Scientist: The target is a DUF177 domain-containing protein from Bacteroidota, possibly just one domain of it.

Its sequence is: MNKKENSYIIPITGLSVGYREYQYVIDDSFFEMFDYSEVRKGLVSVNLGILKQESSFILSLEINGKVVLACDRCGDNYEQDIQNTAEVFLKYGDIFEENNDDVIVITKDECEFDVSSLIYEYIILALPIHRVHQDKNDCNPEVIKYLEENEVKETTEIDPRWKCLENYNKEKDN

The starting minibinder is: SSPREQMLSLLARIVRKYLKQHFPDASDEIIRRVIRRVLAEPDPMKGLLKMMLRIFREEMERAANQ

What is the site like?

Colleague: It combines a helix bearing Tyr120, Glu121, Ile124 and Leu125, a hydrophobic loop from Leu127 to Ile129, and a later helix bearing Trp162 and Leu165. Acidic loop residues such as Glu38, Asp72 and Asp101 surround them. The binder mainly presents its first and third helices. All structures and outcomes here are computed predictions, with nothing measured.

Scientist: Call the best design so far the template, beginning with the starting binder. What's the verdict on K46F/L53F/R57Q?

Colleague: No real change is predicted, so the template stays. Binder position 53 leaves the target's Ile129 and Trp162, while Gln57 keeps Cys164 but loses Arg161. Phe46 finds no steady partner. The old contacts seem dispensable here.

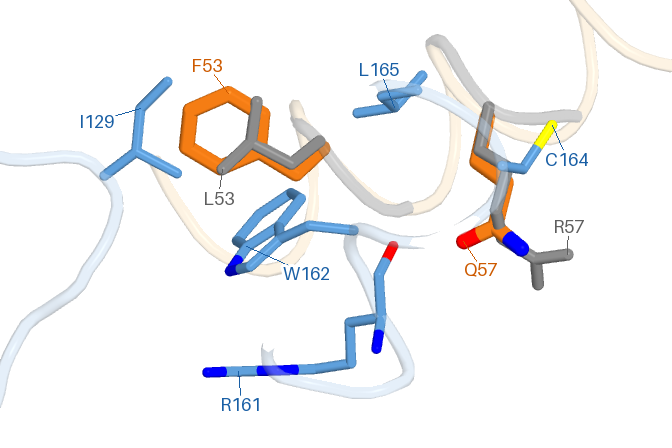
R57Q and L53F near target Ile129, Arg161, Trp162 and Cys164, with old side chains gray, new ones orange and target residues blue. Dashes in these pictures mark polar contacts in a single prediction; the discussion ignores those that don't recur across predictions.

Scientist: Is K17M/R54K/M60V favorable or unfavorable?

Colleague: Strongly unfavorable in the prediction, with no reliable placement. The template's Lys17 forms a salt bridge with target Glu121 and hydrogen bonds to Tyr122 and the Asp101 backbone. Methionine cannot replace that charged tip, a plausible cause, though shortening binder Met60 beside target Leu165 may contribute.

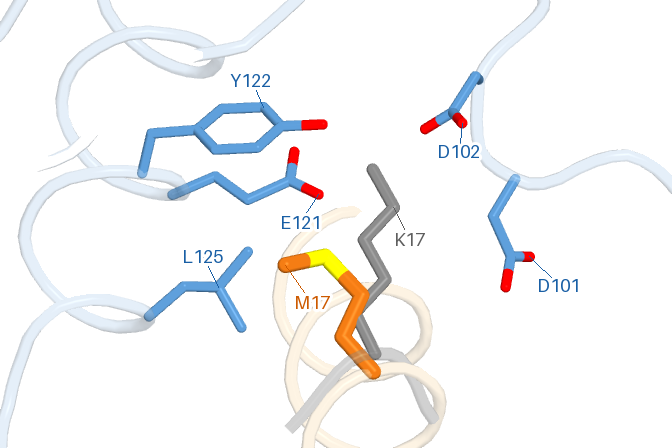
K17M, laid onto the template's pose, near target Asp101, Glu121 and Tyr122.

Scientist: Is I14M/D25E/L48V/R54F going to bind worse?

Colleague: Yes, it's predicted to be far worse. Binder Met14 meets target Glu121 and Ile124 as isoleucine does, and the other swaps make little contact. Elsewhere, binder Gln21 loses its hydrogen bond to Leu125 and Phe56 leaves Leu165, but the contacts hardly explain so large a drop.

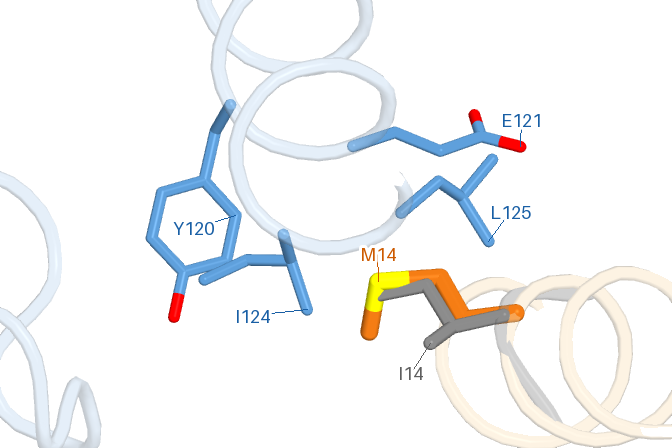
I14M beside target Glu121 and Ile124.

Scientist: Which binds more strongly, M7I/L10H/Q21M/M45H or the template?

Colleague: The template, by a wide predicted margin. Binder His10 trades leucine's contacts with target Tyr120 and Glu121 for Ser117, while Met21 loses the hydrogen bond to Leu125's backbone. Binder positions 7 and 45 still meet target Tyr36. Either loss might matter.

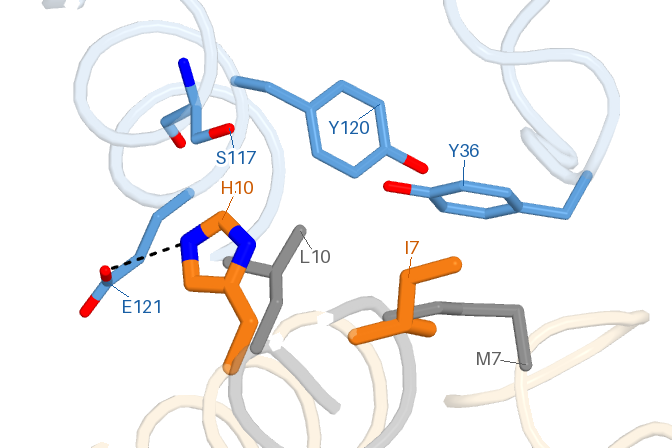
L10H and M7I near target Tyr36, Ser117, Tyr120 and Glu121.

Scientist: Would Q6R/L10M/D25G bind more weakly or more strongly?

Colleague: More strongly, according to the prediction, and it becomes the template. Binder Met10 keeps target Tyr120 and trades Glu121 for Ser117, perhaps helped by its flexibility. Arg6 has no steady partner, and Gly25 only grazes target Tyr168. No single swap can take the credit.

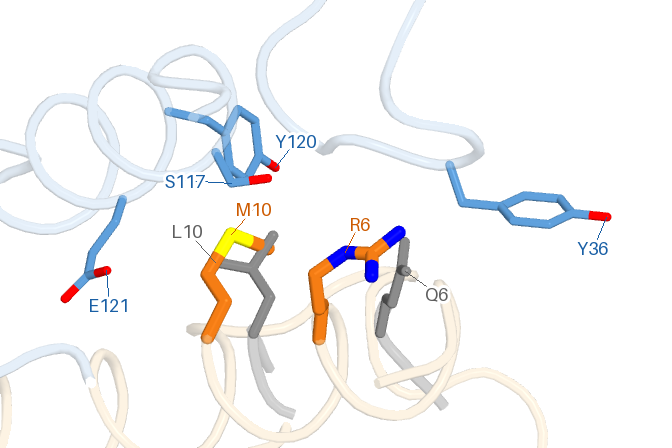
L10M and Q6R near target Ser117, Tyr120 and Glu121.

Scientist: True or false: K17L/F23M/A26I changes binding very little.

Colleague: False; predicted binding deteriorates sharply, and the docking becomes uncertain. Leucine cannot supply binder Lys17's charge or hydrogen bonds, and Met23 removes the ring lying against target Ile129 and Leu165. Both are plausible causes.

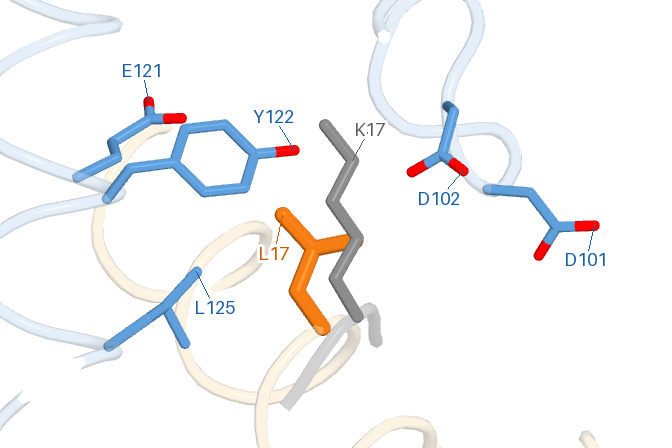
K17L near target Asp101, Glu121 and Tyr122.

Scientist: What's the verdict on R13Q/K17Q/F23Y/L49F?

Colleague: Much weaker predicted binding, without a dependable pose. The binder's Arg13 and Lys17 both pair with target Glu121, and neutral glutamines cannot form those salt bridges. The other swaps alter binder contacts with the hydrophobic loop, so the blame may be shared.

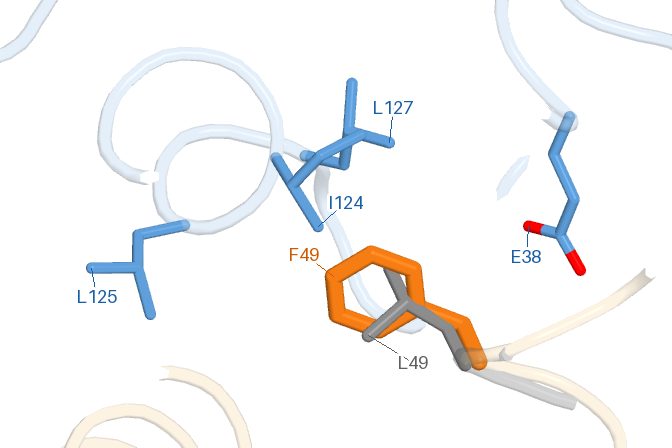
L49F, laid onto the template's pose, near target Ile124 and Leu127.

Scientist: Is F23E/L48F/L49F/R57K favorable or unfavorable?

Colleague: Unfavorable, the prediction says, and the binder shifts. Its Glu23 loses target Ile129 and Leu165, nonpolar partners that suit a carboxylate poorly. Binder Phe48 loses a backbone hydrogen bond to Glu38, although Phe49 keeps Ile124 and Leu127 and adds Arg131.

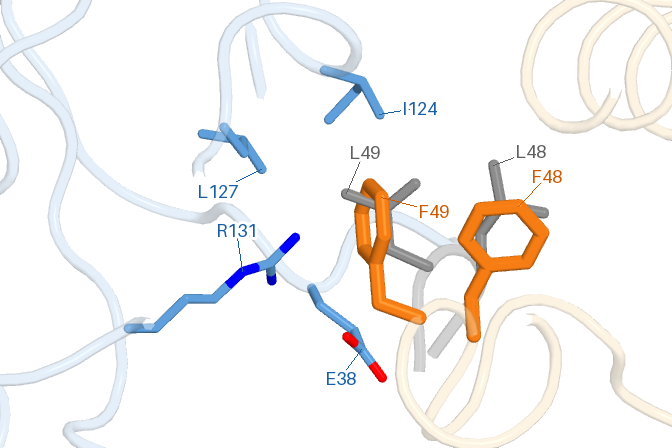
L49F and L48F near target Glu38, Ile124, Leu127 and Arg131.

Scientist: Is Y18S/F23Q/R57T going to bind worse?

Colleague: Yes, far worse in the model, with a shifted pose. The template's Tyr18 rests against target Leu125 and Ile129 and hydrogen bonds to the backbone from Leu127 to Ile129. Serine seems too short for this. Binder Gln23 also loses phenylalanine's hydrophobic contacts.

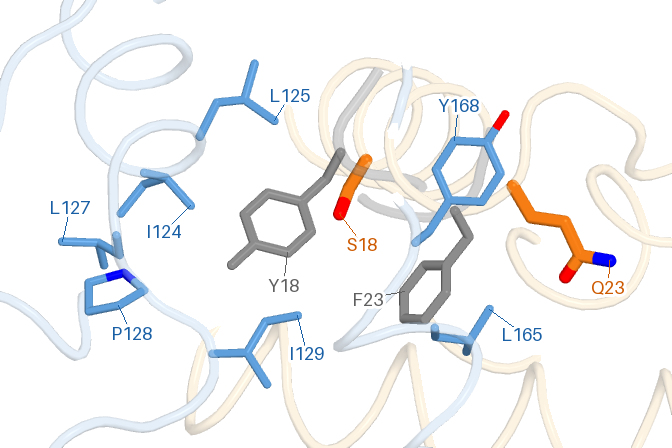
Y18S and F23Q near target Leu125, Leu127, Pro128, Ile129 and Leu165.

Scientist: How does G25D/R32E/D43E/R57E rank against the template?

Colleague: They look equivalent in the prediction, so the template stays. None of the new acidic side chains holds the target steadily, which may explain the tolerance. The binder's Arg6 and Arg13 gain salt bridges to target Glu98, without evident benefit.

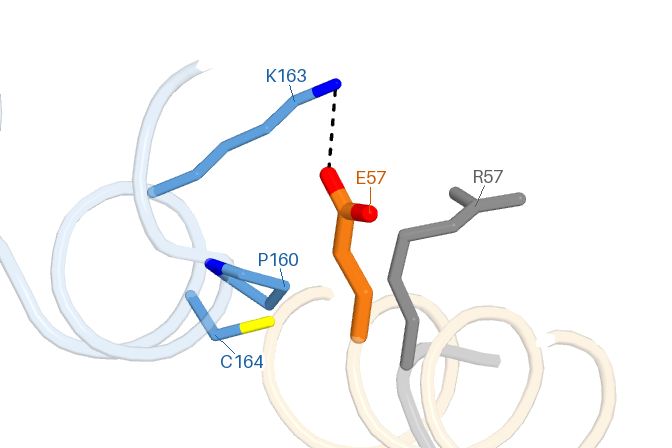
R57E near target Pro160, Lys163 and Cys164.

Scientist: Would K17N/Y18M/F23W/L48N be weaker or stronger?

Colleague: Much weaker, most likely, and the modelled pose moves. Binder Asn17 still touches target Asp101 and Leu125 but loses lysine's polar bonds. Met18 reaches Ile129 without tyrosine's hydrogen bonds, and Trp23 only brushes it. Merely touching these partners seems insufficient.

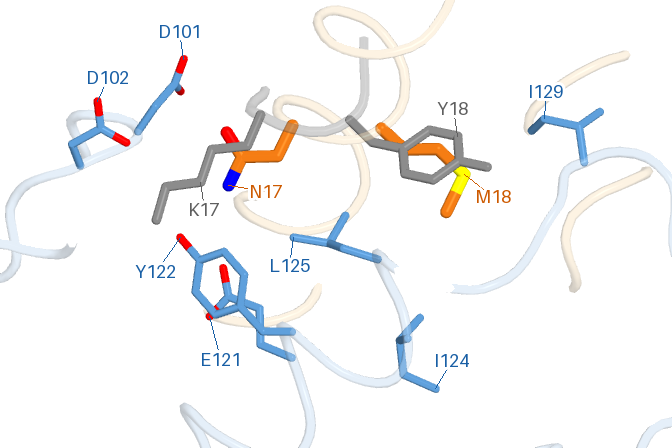
K17N and Y18M near target Asp101, Glu121, Leu125 and Ile129.

Scientist: True or false: S9A/I35V/L53F/R57E changes binding very little.

Colleague: False; predicted binding improves, making this the template. Binder Phe53 settles against target Ile158, and Glu57 hydrogen bonds to the Asp159 backbone. The binder's Phe23 gains Ile158 and Glu166, and its His22 forms a backbone hydrogen bond with Asn167. Ala9 and Val35 make no steady contact. L53F and R57E each appear in an earlier neutral design, so the gain may depend on the combination.

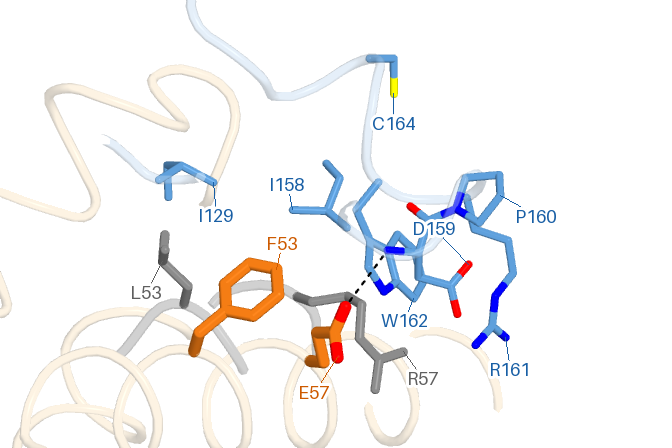
R57E and L53F near target Ile158, Asp159 and Arg161.

Scientist: What's the verdict on R13E/K17R/F23W/K46M?

Colleague: Far weaker predicted binding, with no trustworthy pose. Binder Glu13 would put a negative charge beside target Asp101 and Glu121. Arg17 keeps its charge but may not fit where lysine now also pairs with target Asp102, and Trp23 may be too bulky.

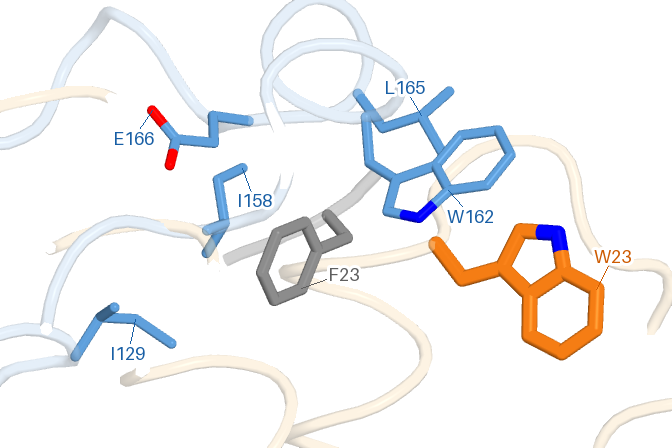
F23W, laid onto the template's pose, near target Ile129, Ile158 and Leu165.

Scientist: Is R16K/F56Y/E57L/E61A favorable or unfavorable?

Colleague: It's predicted to be unfavorable, and the pose shifts. Binder Lys16 keeps the salt bridge to target Asp101, while Tyr56 and Leu57 meet Leu165. But binder position 57 loses its hydrogen bond to Asp159, and position 61 its salt bridge to Arg161. The added hydrophobic contact apparently doesn't compensate.

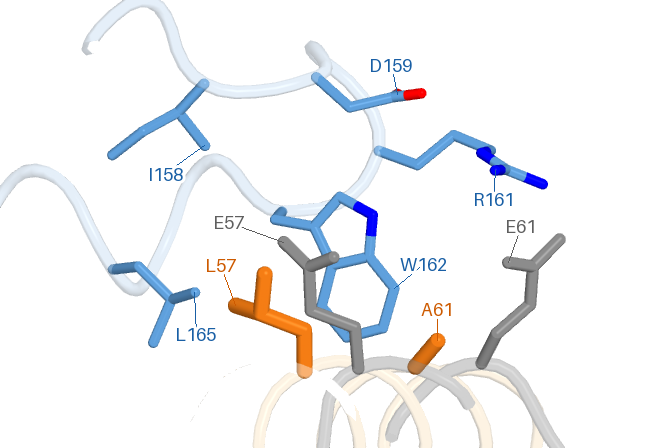
E57L and E61A near target Asp159, Arg161 and Leu165.

Scientist: Is M10Q/L11A/D43E going to bind worse?

Colleague: No, about equally in the prediction, and the template is kept. Binder Gln10 gives up target Tyr120 but hydrogen bonds to Ser117's backbone, while Ala11 and Glu43 have no steady partners. Position 10 can evidently take a polar residue.

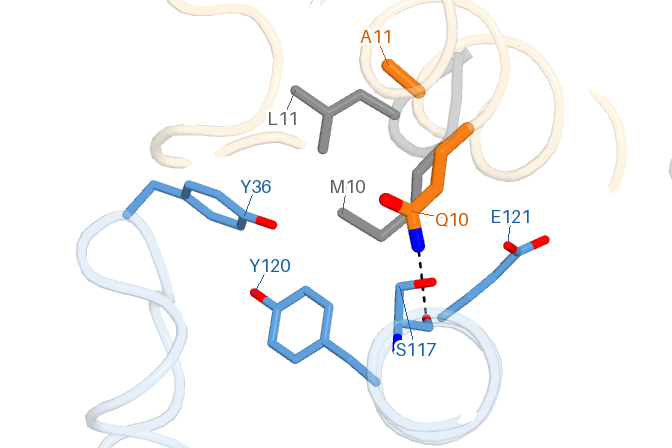
M10Q and L11A near target Ser117 and Tyr120.

Scientist: Which binds more strongly, F23I/K50Y/M60D or the template?

Colleague: The template is predicted to be far stronger. The binder shifts, and its Ile23 only skims target Leu165. Tyr50 loses lysine's salt bridge to target Asp72, and Asp60 loses methionine's contacts with Trp162 and Leu165. Each swap removes chemistry that appears suited to its partners.

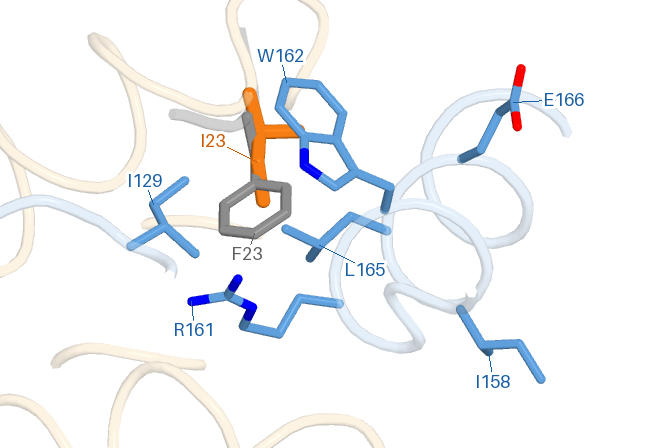
F23I near target Ile129, Ile158, Leu165 and Glu166.

Scientist: Would R13D/R16M/L49M/E61F be weaker or stronger?

Colleague: Far weaker, the model suggests, and it finds no convincing placement. These swaps remove the side chains that form salt bridges to target Glu121, Asp101 and Arg161, and binder Asp13 would face acidic neighbors. That seems likelier to hurt than the conservative Met49.

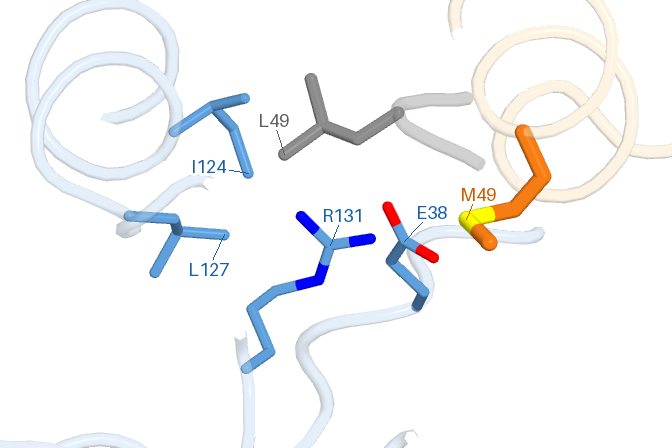
L49M, laid onto the template's pose, near target Ile124, Leu127 and Arg131.

Scientist: True or false: I14W/R16K/K17R changes binding very little.

Colleague: False; predicted binding falls steeply, and the pose is unreliable. Charge is preserved, which points toward shape. Binder Trp14 may crowd target Glu121 and Ile124, and arginine's broad tip may not reproduce Lys17's bonds.

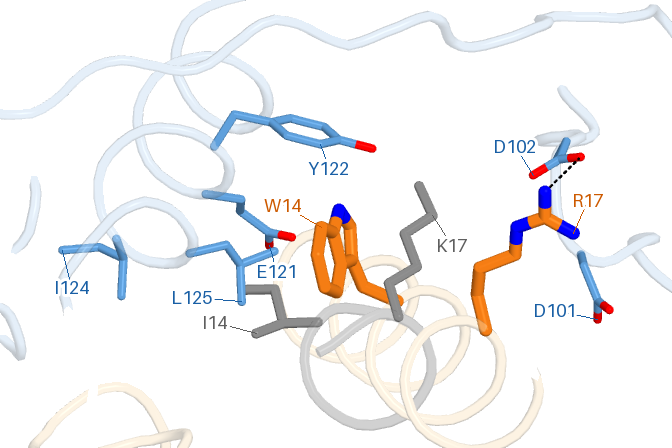
K17R and I14W near target Asp101, Asp102, Glu121 and Ile124.

Scientist: What's the verdict on R13K/Y18F/A26M/G47S?

Colleague: Much weaker predicted binding, with no secure placement. Binder Phe18 lacks the hydroxyl that lets tyrosine hydrogen bond to the target loop at Leu127 to Ile129. That is a likely cause, though Lys13 may also substitute poorly for arginine beside target Glu121.

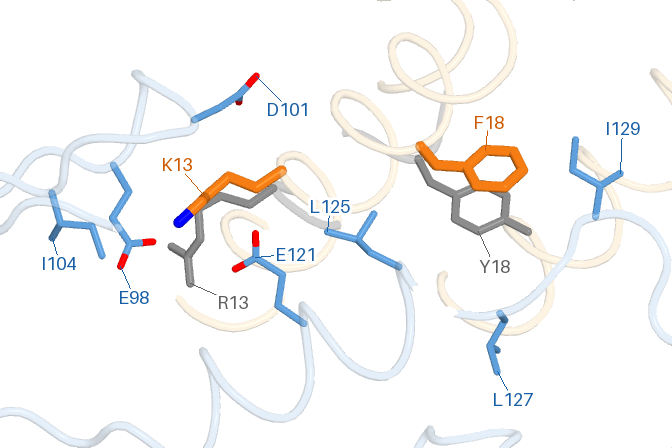
Y18F and R13K near target Asp101, Glu121, Leu127 and Ile129.

Scientist: Which design is best overall?

Colleague: The one combining Q6R/L10M/D25G with S9A/I35V/L53F/R57E. It is predicted to bind far better than the start, with a confidently modelled interface.

Its sequence is: SSPRERMLAMLARIVRKYLKQHFPGASDEIIRRVVRRVLAEPDPMKGLLKMMFRIFEEEMERAANQ

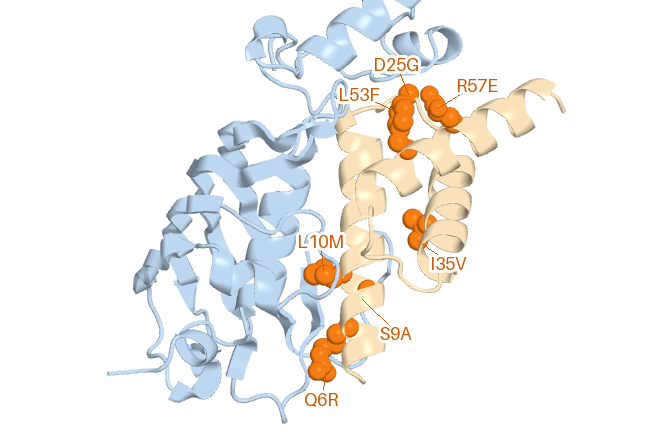
The final complex, with the target pale blue, the binder pale orange and side chains that differ from the start as orange spheres.

Scientist: So what does this target want from a binder?

Colleague: The predictions favor positive binder residues, Arg13, Arg16 and Lys17, facing the acidic patch of target Asp101, Asp102 and Glu121. They favor Ile14 against target Ile124, Tyr18 bonding to the loop backbone, and Phe23 among target Ile129, Ile158 and Leu165.

On the binder's third helix, they favor hydrophobic Leu49, Phe53 and Met60 against target Leu127, Ile158 and Trp162 respectively. Polar support comes from binder Lys50, Glu57 and Glu61, meeting target Asp72, the Asp159 backbone and Arg161. Binder positions 10 and 43 allow some variation.

Avoid acids facing the acidic patch and charges on the hydrophobic surfaces. Be wary even of conservative swaps at binder positions 13, 14, 17, 18 and 23. Every design altering one of them is predicted to bind worse, though always alongside other swaps, so their individual importance remains an inference.